# Fitting a minibinder to a basic site on a Campylobacter excinuclease ATPase subunit

A surface rich in lysine and arginine poses an awkward chemical problem. Acidic side chains can pair with it, but every charged group drawn into an interface gives up water and needs well-placed partners in return. Our target, an excinuclease ATPase subunit from Campylobacter (possibly just one domain of it), offers such a surface, mixed with tyrosines, exposed backbone and a methionine-bearing loop. All structures and outcomes here are computed predictions, and none has been checked by experiment.

Target sequence: MKRILAVLLLICSFSAAKDEFYEHDIASALESKFAKKYLLKDISLQFSKQTDEELEPVKSQRRSNKYRAVEEDSFGDAVKDPRENNYKESCEYVFVKVLVDLQTAAKNAGKNSVVNIQGNFKDKLLDSKDKFQCVVGNMATAVALKANLK

Starting binder, 66 residues: DLEKAYEEILEAAKKKDSLEDAQDLIDDRMNALREEYEDTDPGDSELDKMESALFDDIFKWRKENQ

Backbone model:
């Protein structure tokens, strides 16, 4: 009894300490069903830092439980397991939603583009034109970006 | 008042035409709460548990009402 309780507490502690970091393809996310559904068509996106021009800064972050669940058939067999591809679907969903947040900020500021898009999870930069960072915790998937409005 | 927010989000989600749109509304509303409560880590927070419960409740409601 006491040993079982101690093991359960240790398991919970390790789960709470385990954030998993993944990198996924920006191109795949931009071709996803989420991009087709949510991205604003009149606000352009430019990834990686390209200019030192003094431009209005913007940042946004999101996390979501959506697309995190194992999908099972009527017999309890897994039909879809998000872990098999490093949570690609949930990562792309959250990434696109953060891009829309940045595009909405540009539109509200009367701008036409979001430039210098970089990863910014906990203020740690990821400067890539090909990859985005996605953080997978126990229950939620997160993406954080910074950029400039132009 | 998280209990009031839970009920309001669930009622708004019930008005959506599809499960996917209902879950998207829940996600947007939960993201606003996370900003309000400054809950930025993707751990196992109370707001993460709340979102999971909302997803379960809207799924059950749609199964019973379609």
């Amino acid at each position: 009894m006491k040993r079982i309780l101690a093991v359960l507490l240790l398991i919970c502690s390790f789960s709470a300490a385990k954030d998993e970091f993944y990198e996924h393809d920006i191109a795949s996310a931009l071709e996803s069903k989420f991009a087709k559904k949510y991205l604003l068509k009149d606000i352009s996106l430019q990834f990686s830092k390209q200019t030192d021009e003094e431009l209005e800064p913007v940042k946004s972050q999101r996390r979501s439980n959506k697309y995190r669940a194992v999908e099972e058939d009527s017999f309890g067999d897994a039909v879809k397991d998000p872990r098999e591809n490093n949570y690609k679907e949930s990562c792309e969903y959250v990434f696109v939603k953060v891009l829309v947040d940045l595009q909405t900020a540009a539109k509200n500021a009367g701008k036409n583009s979001v430039v210098n898009i970089q990863g910014n999870f906990k203020d740690k930069l990821l400067d890539s034109k090909d990859k985005f960072q996605c953080v997978v915790g126990n229950m939620a998937t997160a993406v954080a970006l910074k950029a400039n409005l132009k | 008042d998280l209990e009031k927010a839970y009920e309001e989000i669930l009622e708004a989600a019930k008005k959506k035409d599809s499960l996917e749109d209902a879950q998207d509304l829940i996600d947007d509303r939960m993201n606003a709460l996370r900003e309000e409560y400054e809950d930025t880590d993707p751990g196992d927070s109370e707001l993460d548990k709340m979102e999971s419960a909302l997803f379960d409740d809207i799924f059950k409601w749609r199964k019973e009402n379609q």

The binder's second helix lays D21, D24, D27 and D28 against target K37, Y38, R62, Y93 and K97. The binder loop that follows, including D39, D41, P42 and S45, gathers around target R63 and its neighbours. The third helix meets target N65, K66 and M139. Each mutant is built on, and compared with, the best design so far, which we call the incumbent.

## D to W at position 41, F to Y at position 55

This mutant is predicted to engage the target far less strongly than the incumbent. In the binder loop, D41 forms a salt bridge with target K122 and uses its backbone to hydrogen-bond to target R63. F55, in the third helix, rests on target N65 and K66. The mutant cannot be placed reliably, so we have no new contacts to read and cannot divide the blame. The starting design stays.

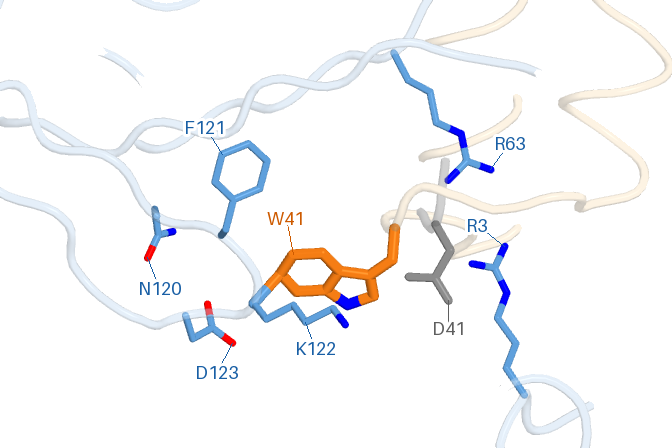
D to W at binder position 41 near target R63, F121 and K122, with the old side chain gray, the new one orange and target residues blue. Here and below, any dashes link polar atoms that lie close in one sampled model; the text follows the consensus of the predictions, so the two can differ.

## D to E at position 44, F to Y at position 55

Together these mutations are expected to weaken binding. Binder loop residue D44 hydrogen-bonds to target N138 and lies against M139, whereas the longer E44 pairs with target R63. Y55 keeps the phenylalanine's packing partners. The binder shifts, and its D27 loses the salt bridge to target R62 and the packing on Y93. A new ion pair evidently need not pay for a rearranged interface, and we keep neither mutation.

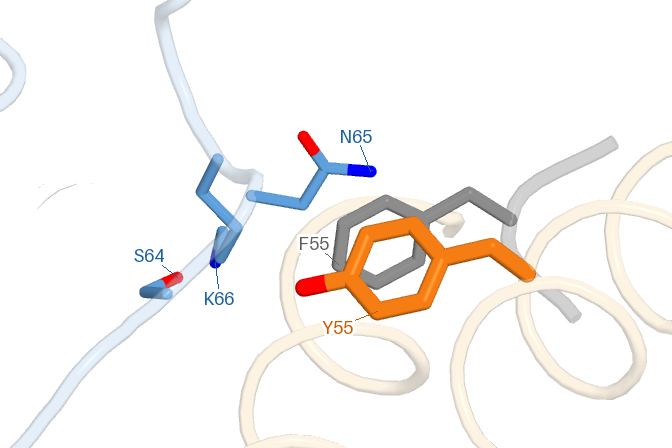
F to Y at binder position 55, with target S64, N65 and K66.

## D to W at position 41, E to M at position 51

Compared with the incumbent, this pair is predicted to reduce affinity. W41 finds no lasting partner. In the third helix, M51 lies against target S64 and N65 but lacks the hydrogen bond that E51 makes to the N65 backbone. Binder D27, D39 and P42 also lose contacts. Trading polar contacts for hydrophobic bulk may be the cost, and the incumbent stands.

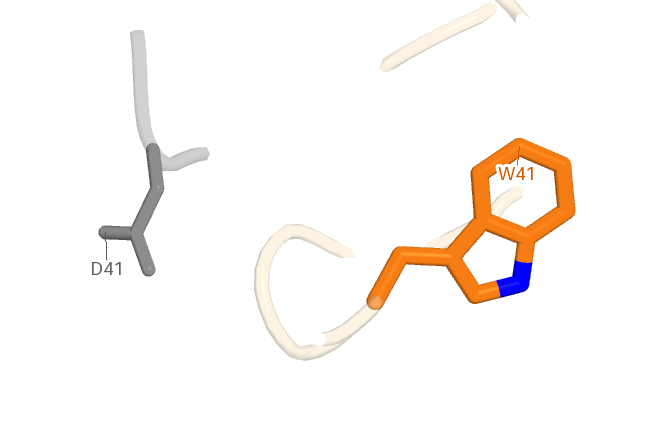
D to W at binder position 41, with the old binder laid onto the new pose and no target residue near enough to draw.

## D to E at position 39, D to W at position 41

The modelled mutant engages the target less strongly than the incumbent. Binder loop residue D39 holds target R63 through a salt bridge and a backbone hydrogen bond. Glutamate keeps the charge but carries it farther out, which could spoil that geometry. With no trustworthy pose and position 41 changing too, this remains a guess. Both mutations are dropped.

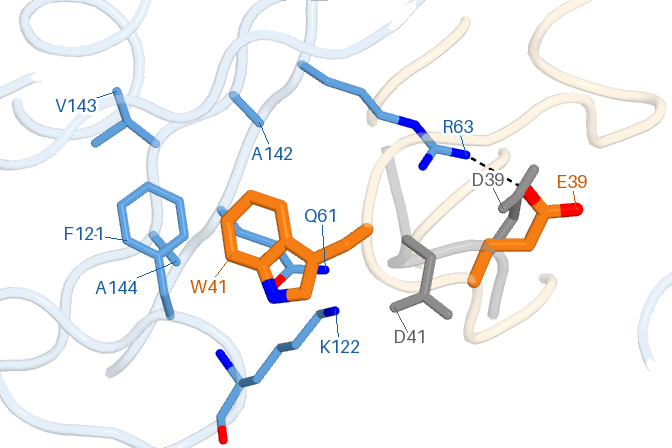
D to E at binder position 39 and D to W at position 41, near target Q61, R63, F121 and K122.

## D to W at position 41

On its own, this mutation is expected to leave binding about as it is. W41 keeps the backbone hydrogen bond to target R63 and replaces the K122 salt bridge with packing against target F121 and K122. Binder P42 meanwhile loses touch with F121, so the exchange seems roughly even. The earlier losses with tryptophan therefore probably involve its companion mutations, alone or in combination with it. The incumbent keeps D41.

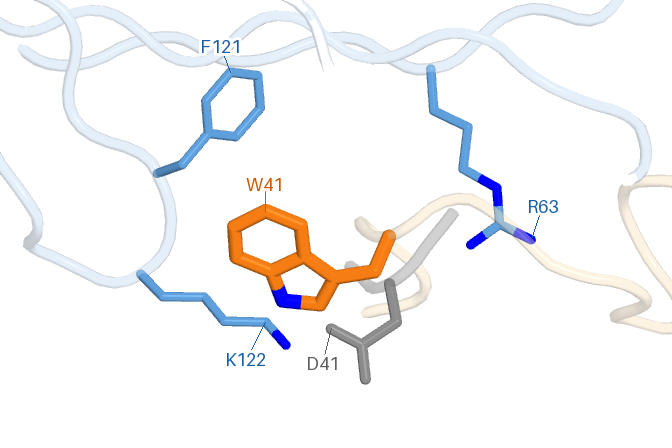
D to W at binder position 41, with target R63, F121 and K122.

## S to D at position 45, D to N at position 48

Relative to the incumbent, these mutations are predicted to reduce affinity sharply. Binder S45, in the loop, hydrogen-bonds to target R63. D48, in the third helix, forms a salt bridge with that arginine and also contacts target N65 and M139. The mutant in effect moves a negative charge from 48 to 45, and no credible complex emerges. Placement of charge around R63 may matter more than its total. We discard the pair.

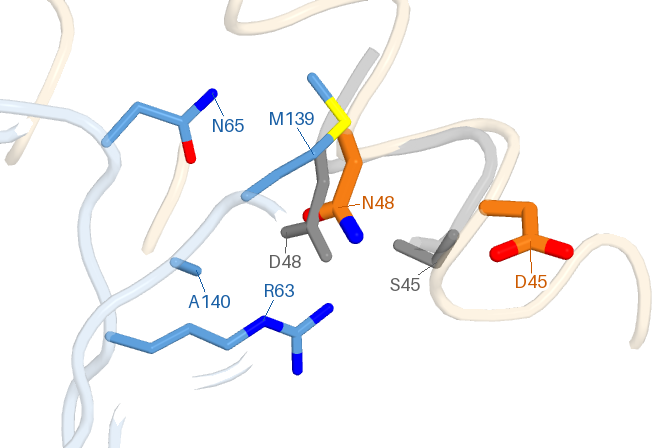
S to D at binder position 45 and D to N at position 48, laid onto the earlier design's pose beside target R63, N65 and M139.

## D to N at position 27

This variant is predicted to engage the target less strongly than the incumbent. In the second helix, D27 forms a salt bridge with target R62, hydrogen-bonds to S64 and Y93, and packs against the Y93 ring. Asparagine has a similar shape but no charge. Losing the ion pair is a plausible cost in this design, although the pose is too uncertain to show it. The starting design remains the incumbent.

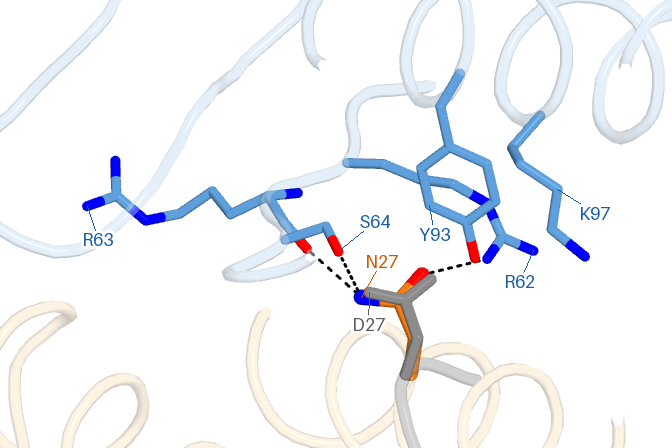
D to N at binder position 27, with target R62, R63, S64, Y93 and K97.

## R to M at position 34, S to K at position 52

These mutations are expected to improve binding. Binder R34, in the second helix, hydrogen-bonds to the backbone of target R63 but also brings positive charge close to it. M34 keeps the packing without the repulsion, and binder N31 now bonds to the R63 backbone. In the third helix, S52 only grazes the target, while K52 is long enough to rest on target M139.

Either change could supply the gain. Some contacts disappear, including the salt bridge from binder D27 to target R62. This mutant becomes the incumbent, and both mutations carry forward.

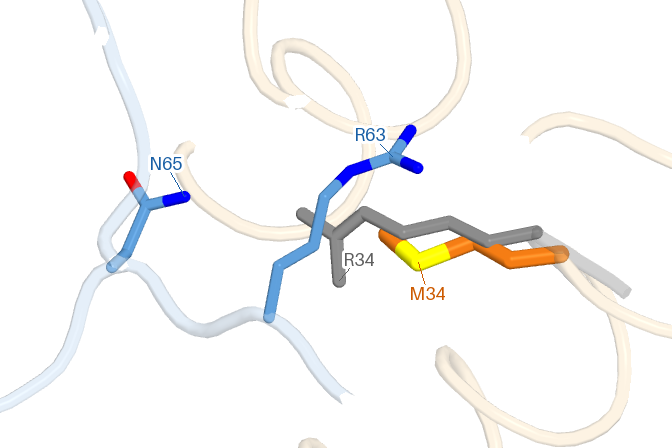
R to M at binder position 34, with target R63 and N65.

## L to I at position 47

Compared with the new incumbent, this mutation is predicted to reduce affinity. The residue sits in the binder's third helix and only brushes target R63 before and after, so the contacts do not explain the result. Isoleucine's branching near the backbone may suit the helix less well. L47 stays.

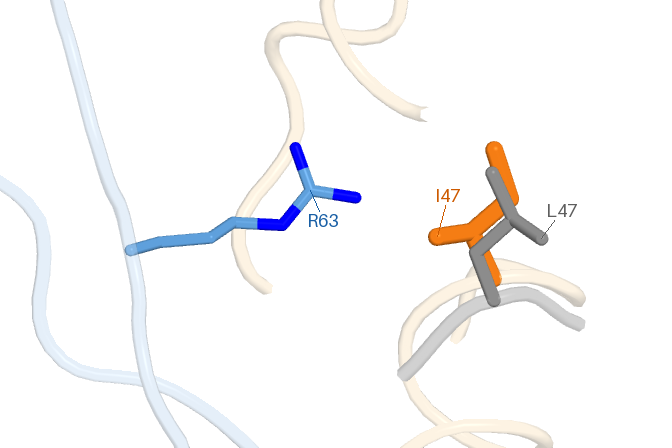
L to I at binder position 47, beside target R63.

## N to D at position 31, G to V at position 43

The mutant is predicted to engage the target far less strongly than the incumbent, and its pose is unresolved. Binder N31, in the second helix, lies against target R62 and hydrogen-bonds to the R63 backbone, where aspartate could not act as a donor. Binder G43 sits in the loop at the edge of target M139, where valine would add bulk and restrict the backbone. Either could be harmful, and neither is kept.

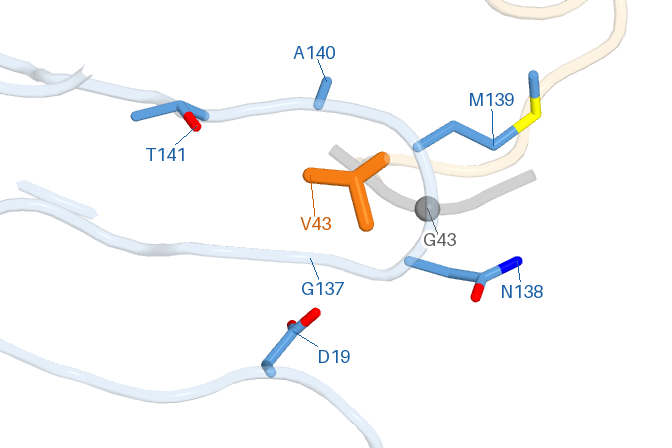
G to V at binder position 43, laid onto the earlier design's pose near target G137, N138, M139 and A140.

## P to K at position 42, L to E at position 47

This combination is expected to weaken binding greatly. Binder P42 nestles against target F121, A140 and A142, but K42 only skims target R63 and M139. E47 has no stable target partner. The binder moves, its D39 and S45 give up side-chain bonds to target R63, and new contacts from binder T40 do not appear to compensate. The proline may anchor the loop, although this pair cannot isolate its role. The incumbent is unchanged.

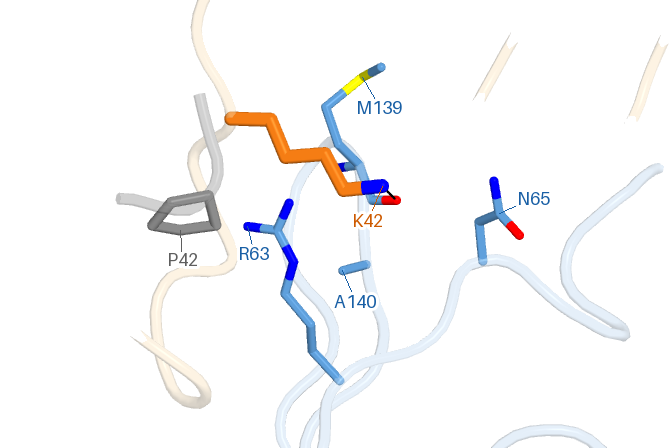
P to K at binder position 42, with the old binder laid onto the new pose and target R63, N65, M139 and A140 drawn.

## D to N at position 27, with M34 and K52 present

Against the incumbent, this mutation is predicted to enhance affinity greatly. Here binder D27 contacts target S64 and Y93 and already lacks its salt bridge to R62. N27 leaves Y93 and hydrogen-bonds to target R62, S64 and the backbone of R63. Binder D48 also regains its backbone bond to target N65.

The same mutation was unfavourable in the starting design. A reasonable inference is that the charge is worth having while it is paired. Without that pairing, an amide that both donates and accepts hydrogen bonds suits this strand better. N27 joins the incumbent.

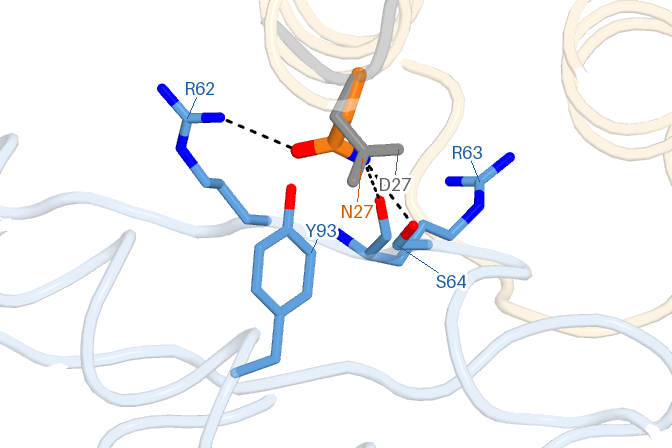
D to N at binder position 27, with the old binder laid onto the new pose and target R62, R63, S64 and Y93 drawn.

## K to N at position 49

The modelled variant engages the target about as strongly as the incumbent. In the binder's third helix, K49 and N49 each pack against target M139, which suggests that this contact needs neither the lysine's charge nor its full length. With nothing gained, K49 stays.

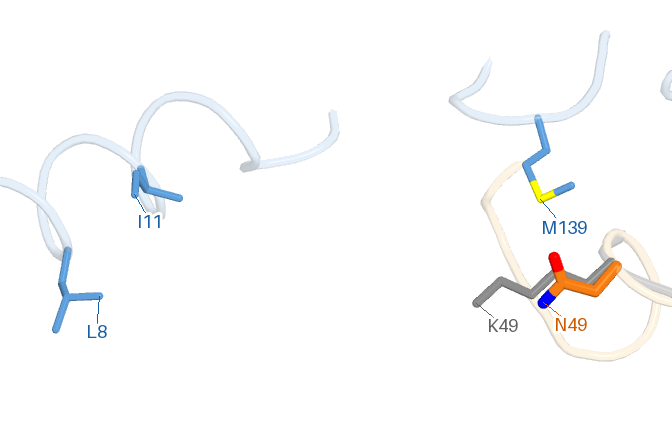
K to N at binder position 49, with target L8, I11 and M139.

## E to K at position 51

This mutation is expected to weaken binding severely. Binder E51 now hydrogen-bonds to target S64 and N65, including the N65 backbone. Lysine cannot accept those bonds with its side chain, and it brings positive charge toward a basic surface. No dependable pose is available, but a need for an acceptor here would also fit the earlier methionine mutant. We retain E51.

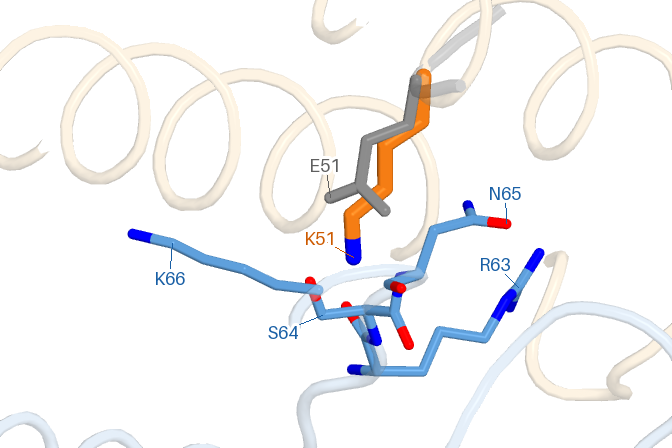
E to K at binder position 51, laid onto the earlier design's pose beside target R63, S64, N65 and K66.

## D to E at position 24

Compared with the incumbent, this mutation is predicted to cause a large drop in affinity. In the second helix, D24 packs on target Y38, hydrogen-bonds to Y93 and pairs with K97. E24 keeps these partners and adds contacts, including a salt bridge to target K66.

Elsewhere, however, binder D21 loses its salt bridge to target K37, and binder E20 and G43 lose backbone bonds to target K66 and M139, respectively. The extra methylene seems to enrich one spot at the expense of the wider fit. D24 stays.

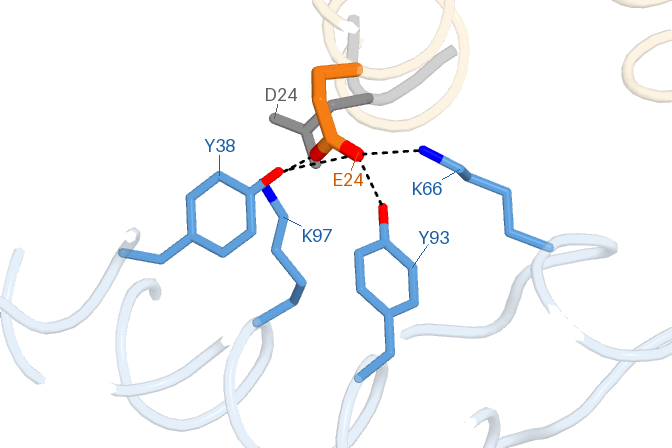
D to E at binder position 24, with target Y38, K66, Y93 and K97.

## P to Q at position 42

This variant is predicted to engage the target less strongly than the incumbent. Binder P42 now packs against target G137, A140 and A142 and makes backbone hydrogen bonds with N138 and A140. Q42 holds no consistent contact. The pose shifts, and binder D39 and D41 lose their bonds to target R63, with binder D44 pairing there instead. As the lysine mutant also suggested, the compact, rigid proline probably seats the whole loop. We keep it.

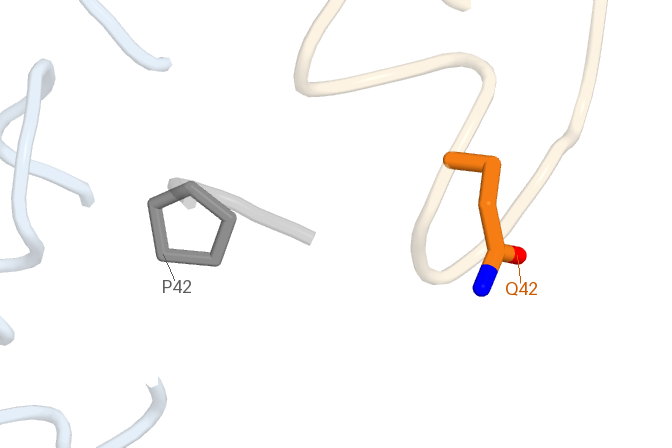
P to Q at binder position 42, with the old binder laid onto the new pose and no target residue near enough to draw.

## The final design

The best design carries D to N at position 27, R to M at position 34 and S to K at position 52. Its interface is confidently modelled, and it is predicted to bind far more strongly than the starting design.

Final sequence: DLEKAYEEILEAAKKKDSLEDAQDLINDRMNALMEEYEDTDPGDSELDKMEKALFDDIFKWRKENQ

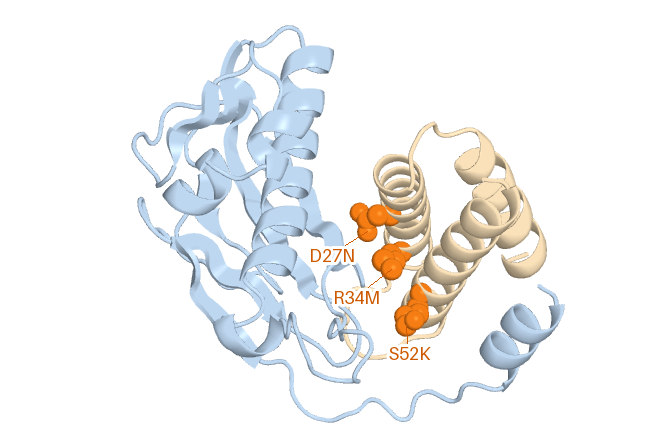
The whole final complex, with the target pale blue, the binder pale orange and the side chains that differ from the start as orange spheres.

## What this target wants from a binder

The predictions favor carefully placed acids. Binder D21 meets target K37, D28 meets target R62 and K97, and position 24 needs the short reach of aspartate beside target Y38, Y93 and K97. Binder D39, S45 and D48 surround target R63, while position 51 appears to need an acceptor for target S64 and N65.

Along the target strand from R62 to S64, the predictions favor neutral amides at binder positions 27 and 31, though N27 helps only with M34 and K52 in place. That pair, favored jointly, puts uncharged packing beside target R63 and a long side chain on target M139. Binder P42, followed by G43, fits the target loop from G137 to A140. Positions 41 and 49 each tolerate the replacement tried on its own.

The changes to avoid are lengthening D24, putting a positive charge at 51, replacing P42 with a long polar residue, swapping L47 for isoleucine and rearranging the charges around target R63. Above all, the predictions favor side chains that preserve the fit of the whole interface, even over those that make more contacts of their own.